Engineer: The target is a DUF3081 domain-containing protein from Gammaproteobacteria, possibly just one domain of it, and the binder is a nanobody.

Target sequence: MEKEHKIDVKQALRVFDKATREGEKRDDGWHYRGLTCSTDFDGYTVFISDGRAQLTVFFHNKYTVDYGNPLELQEFVDLLAKIDRADS

Starting nanobody: EVQLLESGGGEVQPGGSLRLSCAASGFTVSSYGMSWYRQAPGKQREWVSHISKSGNTLYAESVKGRFTISRDNAKNTLYLQMSSLRAEDTAVYYCARLSFDDGTPSYVWGQGTLVTVKP

Predicted complex (target, then binder):
């Protein structure tokens, strides 16, 4: 029963789309509701962070997430879900 | 000074094997996510494989089962073991370090090493 990643990649990509449409664009990416969202130069890799957890989504929805502890991961997952559910 | 230096590229026949190396300096490879990308002539650079700080590995579907990413922390070196090589694997291969600065991603790239699979 080891830790499992809780990332819903389709949800994360919907949140990314909202951030690029409604967020404030800055030098480091789009800032939106506590997230910083960006892509690398080729546009295939997506980055989403809340300052504590860092989600990287590679091509074909492969992903990795970096976090300090399980609470940070859970808070990040909860934030993605909250933003996904919010009206635009 | 952070640097990545790829080596091990060359010409190989279809079905052959090759091991790419990426020697790192100025940082510890096990402290970062590390990736391999490749770029074939006339195509965009594409992701090939990733190893996380914790050692979890990911592969693009086109290479899964044929390529293995690994690292040797004592040598501070990232590897890509390639087997069952095909003509479509011909490309310049790049290693990359992924880090985050206040949530902002940053890549450090090597110069690349050419792999040619003869037709």
């Amino acid at each position: 029963m080891e830790k499992e990643h809780k990332i819903d990649v389709k949800q994360a990509l919907r949140v990314f789309d909202k951030a690029t449409r409604e967020g404030e664009k800055r030098d480091d990416g789009w800032h939106y509701r506590g997230l910083t969202c960006s892509t690398d130069f080729d546009g295939y890799t997506v980055f989403i962070s809340d300052g504590r957890a860092q989600l990287t989504v590679f091509f074909h929805n492969k992903y990795t997430v970096d976090y300090g502890n399980p609470l940070e991961l859970q808070e990040f997952v909860d934030l993605l879900a909250k933003i996904d559910r919010a009206d635009s | 000074e952070v640097q990545l230096l790829e080596s091990g590229g060359g010409e190989v026949q279809p079905g052959g094997s090759l091991r790419l190396s990426c020697a790192a300096s100025g940082f510890t490879v096990s402290s970062y996510g590390m990736s391999w990308y490749r770029q074939a002539p006339g195509k965009q650079r594409e992701w090939v494989s990733h190893i996380s700080k914790s050692g979890n590995t990911l592969y693009a579907e086109s290479v899964k089962g044929r390529f293995t990413i690994s690292r040797d922390n004592a040598k501070n070196t990232l590897y890509l073991q390639m087997s069952s090589l095909r003509a479509e694997d011909t490309a310049v291969y790049y290693c990359a370090r992924l880090s985050f600065d206040d949530g902002t991603p940053s890549y450090v790239w090597g110069q690349g090493t050419l792999v040619t699979v003869k037709p």

Where does the nanobody sit?

Analyst: Mostly against target strands carrying F47, F58, K62 and T64, and on loops carrying D28 and F41. Numbering is sequential along each chain, with no antibody scheme. The structures and binding outcomes are all computer predictions, and none is measured.

Engineer: Binder H50, in CDR2, rests against target F58 and T64. True or false: with H50F, the nanobody no longer binds as well as the starting sequence.

Analyst: True, it is predicted to bind less well. No reliable pose emerges, so the cause is uncertain, but this position may need histidine's smaller, polar ring.

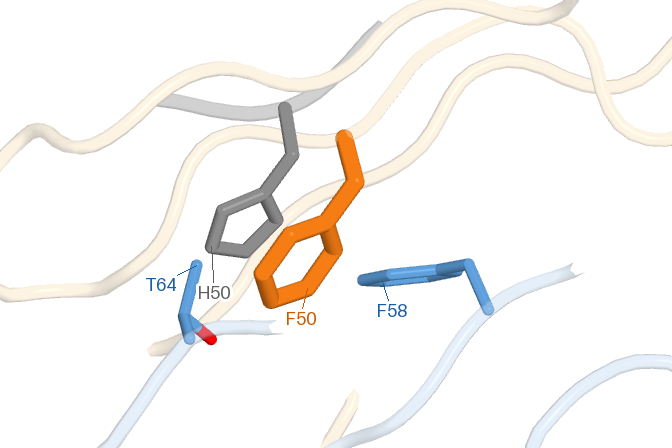
H50F beside target F58 and T64, with the old side chain gray, the new one orange and target residues blue. Throughout, dashed lines are the polar contacts of just the one model drawn; the text goes by what most predictions agree on, which may be fewer bonds.

Engineer: Binder G103, in CDR3, only grazes target S49 and Q54. Is G103P an upgrade over the parent sequence, meaning the best design so far?

Analyst: No, it's a predicted downgrade, with no dependable placement on the target. Proline restricts the backbone and may forbid a loop shape that glycine allows.

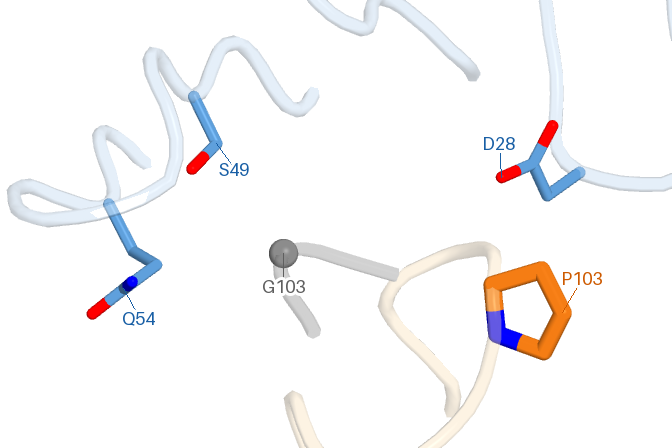
G103P laid onto the parent's pose, with target D28, S49 and Q54.

Engineer: Neither G33 in the binder's CDR1 nor S54 in its CDR2 has a steady target contact. With G33P/S54M, would the complex be more or less stable?

Analyst: More stable in the predictions, so this becomes the parent sequence. M54 lies against target D66 and Y67 and hydrogen-bonds to D66 through its backbone, while P33 just brushes D66. Binder S52 and the K53 backbone also gain hydrogen bonds to D66, and S52 picks up a contact with target T64 as binder H50 loses one. Methionine plausibly anchors CDR2 here, though this variant cannot separate the two changes.

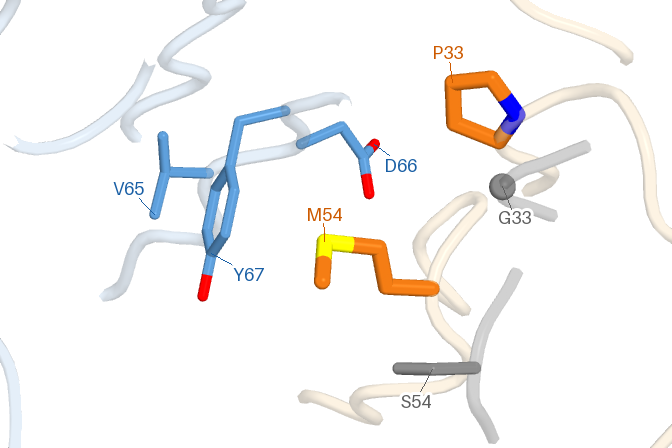
G33P/S54M with target V65, D66 and Y67.

Engineer: Binder K53 now leans on target D66 besides making that backbone bond. How would you describe the impact of K53R on binding?

Analyst: Negative, by prediction. R53 keeps the backbone bond and adds a hydrogen bond to the backbone of target Y67, while binder Y37 and T104 gain bonds to target D40 and D28, respectively. But binder S52 loses its bond to D66, and Y107 comes off target F41. Those losses may outweigh the gains.

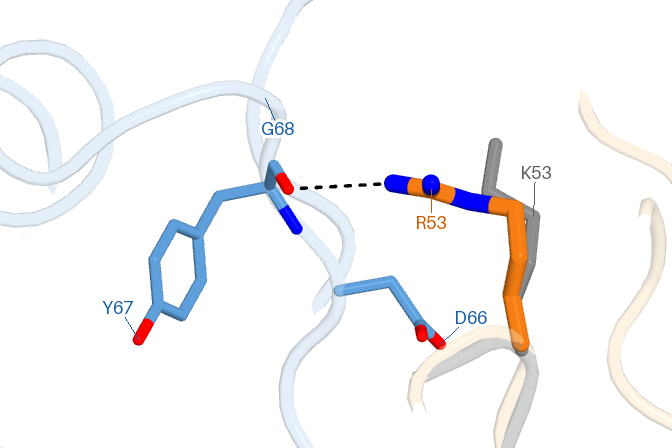
K53R with target D66, Y67 and G68.

Engineer: Binder M54 sits against target D66 and Y67. Would the M54G variant hurt the binder's grip?

Analyst: Yes, predicted binding weakens greatly, and the pose becomes uncertain. Glycine removes the side chain and frees the backbone, either of which could unsettle CDR2.

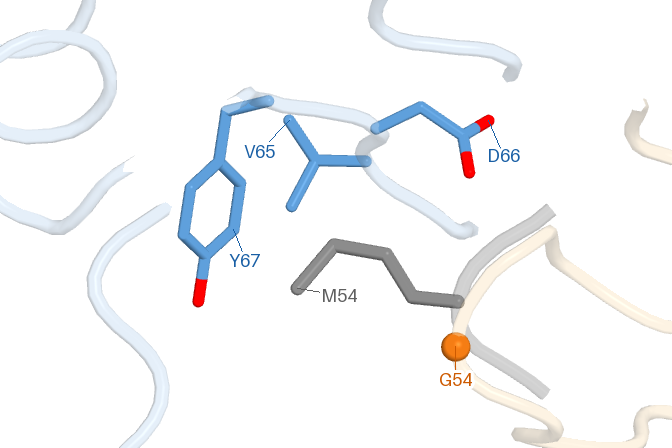
M54G with target V65, D66 and Y67.

Engineer: Binder V29, in CDR1, has no lasting contact, while L58 in CDR2 touches target F58, K62, Y63 and T64. True or false: V29L/L58R binds less well than the parent sequence.

Analyst: True, and by a wide predicted margin, with no trustworthy pose. Arginine may fit poorly beside the target's hydrophobic F58 and positive K62, but V29L could also contribute.

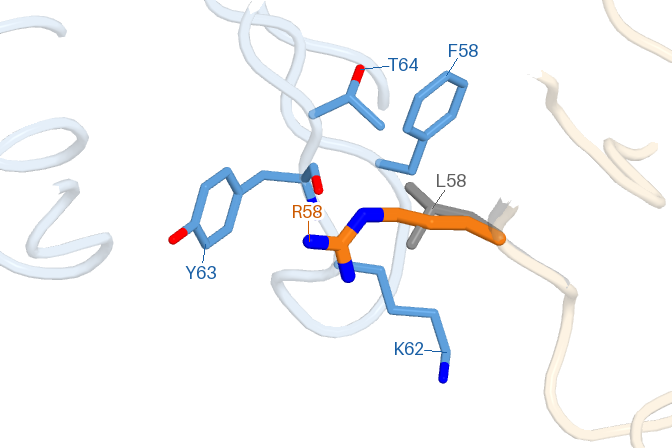
L58R laid onto the parent's pose, with target F58, K62, Y63 and T64.

Engineer: Binder S35, in CDR1, makes no consistent contact with the target. Is S35N an upgrade for binding?

Analyst: No, it's a large computed downgrade, and the nanobody has no settled position. The contacts don't explain it. Perhaps the larger asparagine disturbs the binder's own packing.

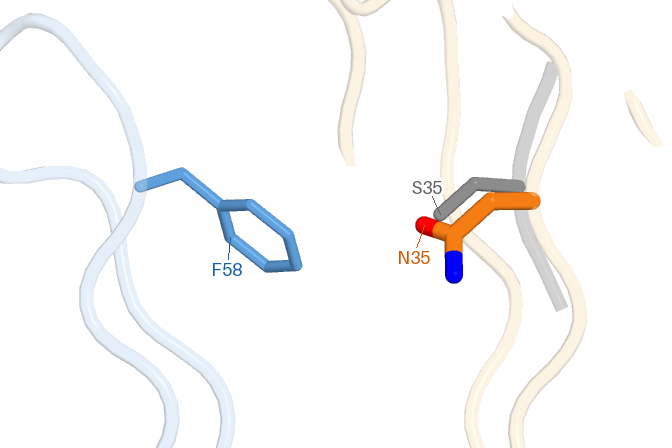
S35N with target F58.

Engineer: Binder L98, in CDR3, meets target F47. If L98F went in, would the complex be more or less stable?

Analyst: Far less stable, as modelled. There is no reliable structure to inspect, but a bulky, rigid ring may not fit where leucine meets the target's aromatic side chain.

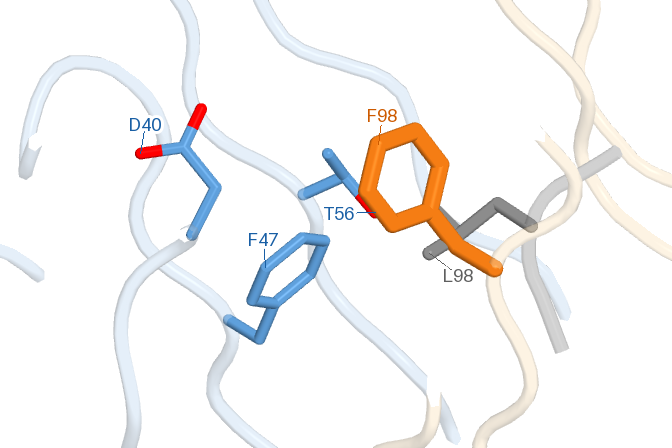
L98F with target D40, F47 and T56.

Engineer: Also in CDR3, F100 lies against target F47 and Q54, and T104 against target D28. What impact does F100N/T104H have?

Analyst: Strongly negative, the predictions say, and no clear pose remains. Replacing an aromatic ring with a small polar amide probably costs hydrophobic contact, although the histidine's share is unknown.

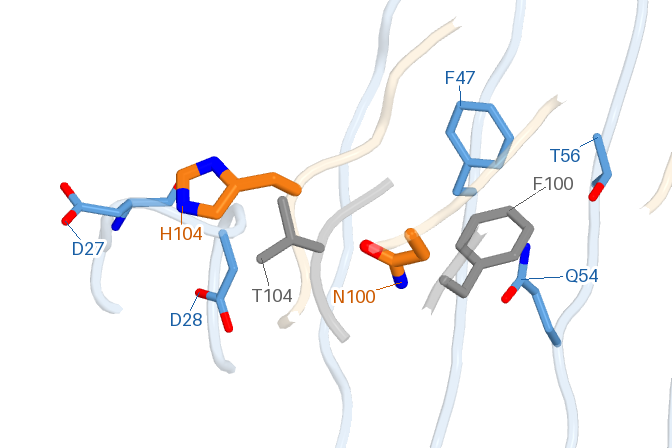
F100N/T104H with target D27, D28, F47, Q54 and T56.

Engineer: Binder M54 contacts target D66 and Y67, and binder F100 contacts target F47 and Q54. Would M54S/F100G hurt the grip?

Analyst: Yes, it is expected to weaken binding severely, and the placement is unresolved. Both loops lose a large hydrophobic side chain, a likely cause, but this pairing cannot show which loss matters more.

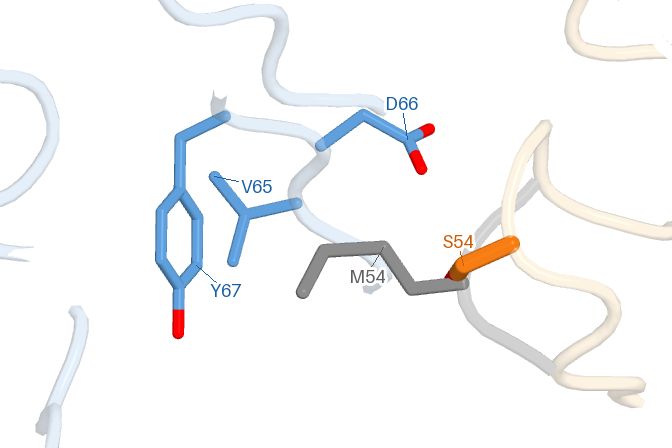
M54S with target V65, D66 and Y67.

Engineer: F100Y adds a hydroxyl to the binder ring that touches target F47 and Q54. True or false: it no longer binds as well as the parent sequence.

Analyst: True, computed binding is weaker. Y100 keeps both contacts and hydrogen-bonds to target T56, and binder T104 gains a bond to target D28, so the contacts alone don't explain the drop. Stripping water from the hydroxyl may cost more than its bond returns.

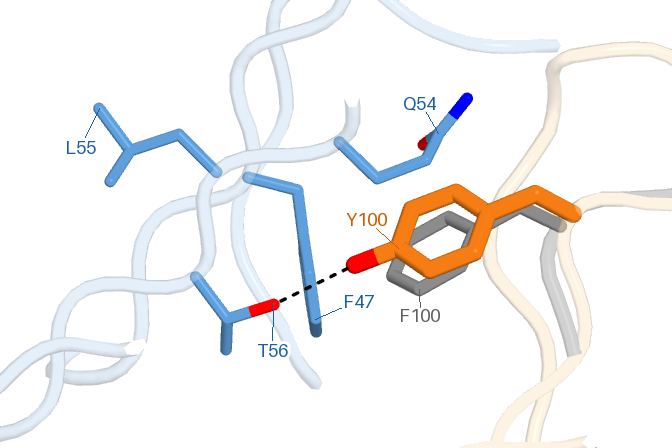
F100Y with target F47, Q54, L55 and T56.

Engineer: Binder T104 rests on target D28. Is T104R an upgrade over the parent sequence?

Analyst: Yes, it's a predicted upgrade, and it is carried forward. R104 still touches D28 and adds a hydrogen bond to the backbone of target D27. A long, positive side chain plausibly suits this acidic loop, though no salt bridge appears.

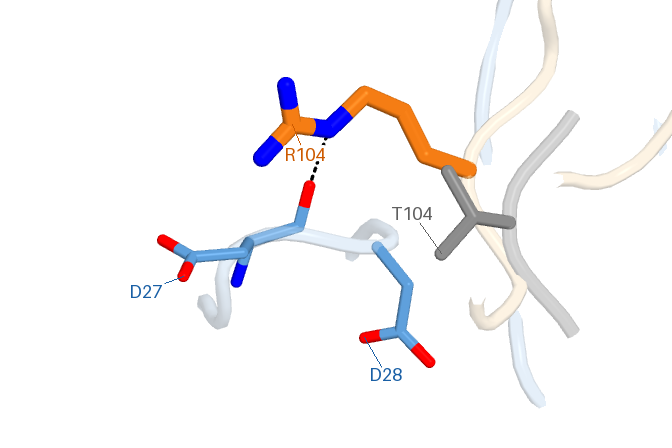
T104R with target D27 and D28.

Engineer: Binder L58 spans target F58, K62, Y63 and T64. Would L58V make the complex more or less stable?

Analyst: More stable, as computed, so it joins the parent sequence. V58 touches only target F58 and T64, while binder H50 regains its contact with T64. The shorter hydrophobic side chain may let its neighbours settle closer to the strands.

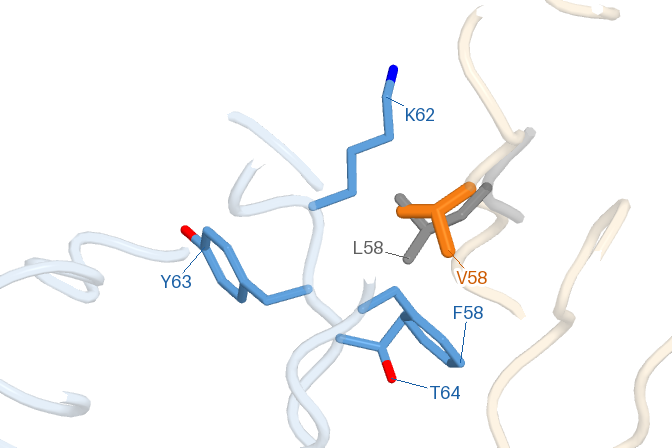
L58V with target F58, K62, Y63 and T64.

Engineer: Back at binder F100, against target F47 and Q54, how would you describe the impact of F100M?

Analyst: Most likely negative, going by the prediction. M100 reaches the same residues, so the difference may lie in shape: a flexible chain could cover them less well than a flat ring.

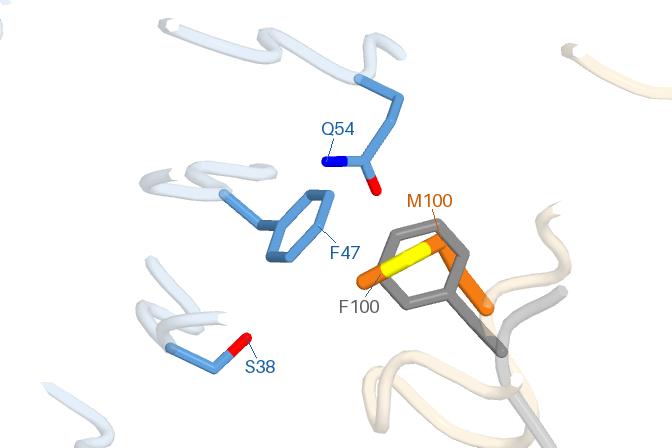
F100M with target S38, F47 and Q54.

Engineer: In this parent sequence, binder K53 holds target D66 through a backbone hydrogen bond. Would K53H hurt the grip?

Analyst: Yes, modelled binding weakens. H53 keeps that bond and also presses against D66, so the contacts offer no clear reason. Histidine is mostly neutral, and lysine's charge may help near the aspartate, though K53R suggests charge alone is not enough.

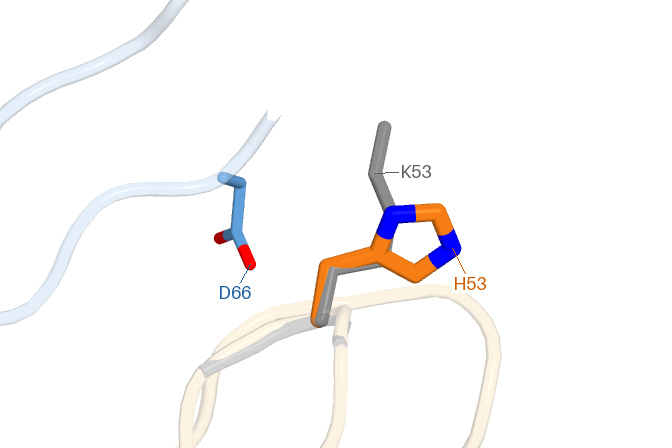
K53H with target D66.

Engineer: In CDR3, G103 now skims target D28, and P105 sits on target S38 and F47. True or false: G103N/P105V binds less well than the parent sequence.

Analyst: True, according to the prediction. N103 lightly touches target D28 and T36, while V105 keeps F47 but loses S38. Glycine and proline may both help shape this loop, and either change could be responsible.

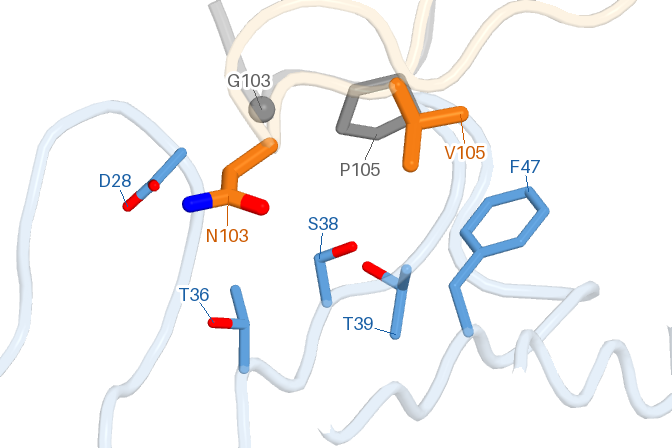
G103N/P105V with target D28, T36, S38, T39 and F47.

Engineer: Binder M54 still lies along target D66 and Y67, with its backbone bonded to D66. Is M54S alone an upgrade?

Analyst: No, it's a steep predicted downgrade. S54 keeps the backbone bond and adds a side-chain bond to D66, but the packing against D66 and Y67 is gone. Since binder P33 stays in place, this isolates methionine's contribution and suggests, with M54G, that its bulk matters.

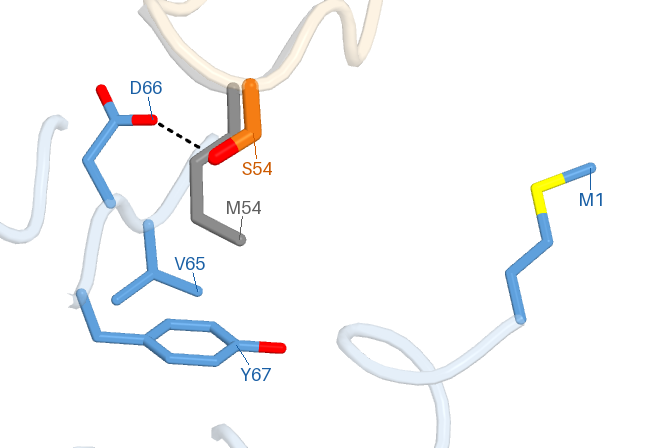
M54S with target M1, V65, D66 and Y67.

Engineer: Binder K53 contacts target D66 through its backbone. If K53S went in, would the complex be more or less stable?

Analyst: Much less stable, by prediction. S53 bonds to D66 through both backbone and side chain, but binder S52 and M54 lose their bonds to it, and R104 no longer rests on target D27. Serine may compete with its neighbours for the aspartate and shift the loop.

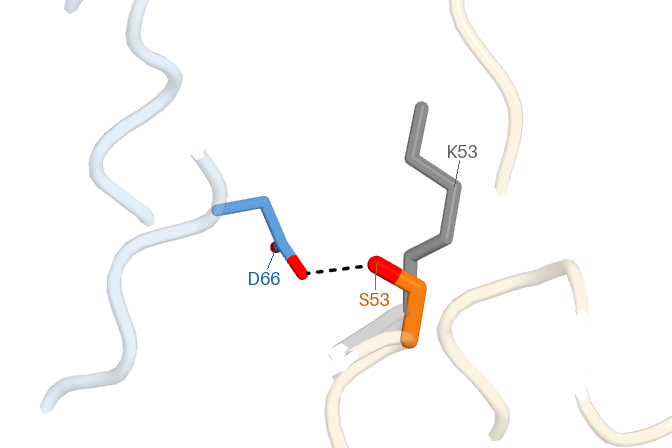
K53S with target D66.

Engineer: Which design comes out best overall?

Analyst: The one carrying G33P/S54M/L58V/T104R. It is predicted to bind far better than the start, with a confidently modelled interface.

Final sequence: EVQLLESGGGEVQPGGSLRLSCAASGFTVSSYPMSWYRQAPGKQREWVSHISKMGNTVYAESVKGRFTISRDNAKNTLYLQMSSLRAEDTAVYYCARLSFDDGRPSYVWGQGTLVTVKP

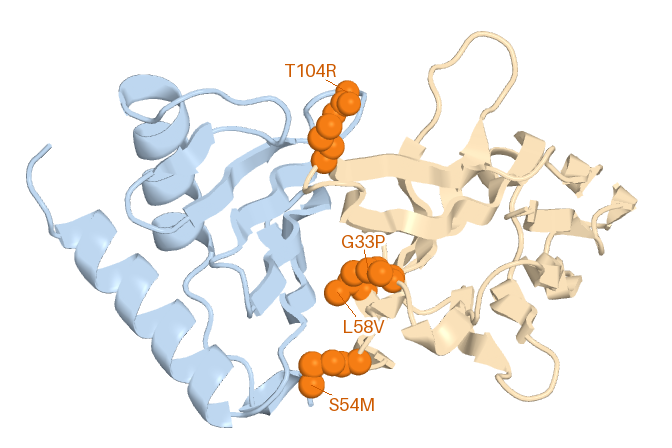
The final complex, with the target pale blue, the binder pale orange and the G33P/S54M/L58V/T104R side chains as orange spheres.

Engineer: So what does this target want from a binder?

Analyst: In CDR2, the predictions favor a long hydrophobic methionine at 54 against target D66 and Y67, with binder S52 and the backbones of K53 and M54 hydrogen-bonding to D66. Against target F58 and T64, they prefer histidine at 50 and a compact valine at 58. Binder P33 comes along, but its own value is untested.

In CDR3, they favor nonpolar L98, F100 and P105 around target F47, a flexible glycine at 103, and arginine at 104 beside target D27 and D28. Binder Y37, Y107 and W109 cover target F41, binder W47 meets target F58 and K62, and binder E61 forms a salt bridge with that lysine, though no variant probes these positions.

The predictions argue against shrinking binder position 54, enlarging 35, 50 or 98, and replacing K53 or F100. They also give little reason to chase extra hydrogen bonds at the expense of hydrophobic packing or the existing network around target D66.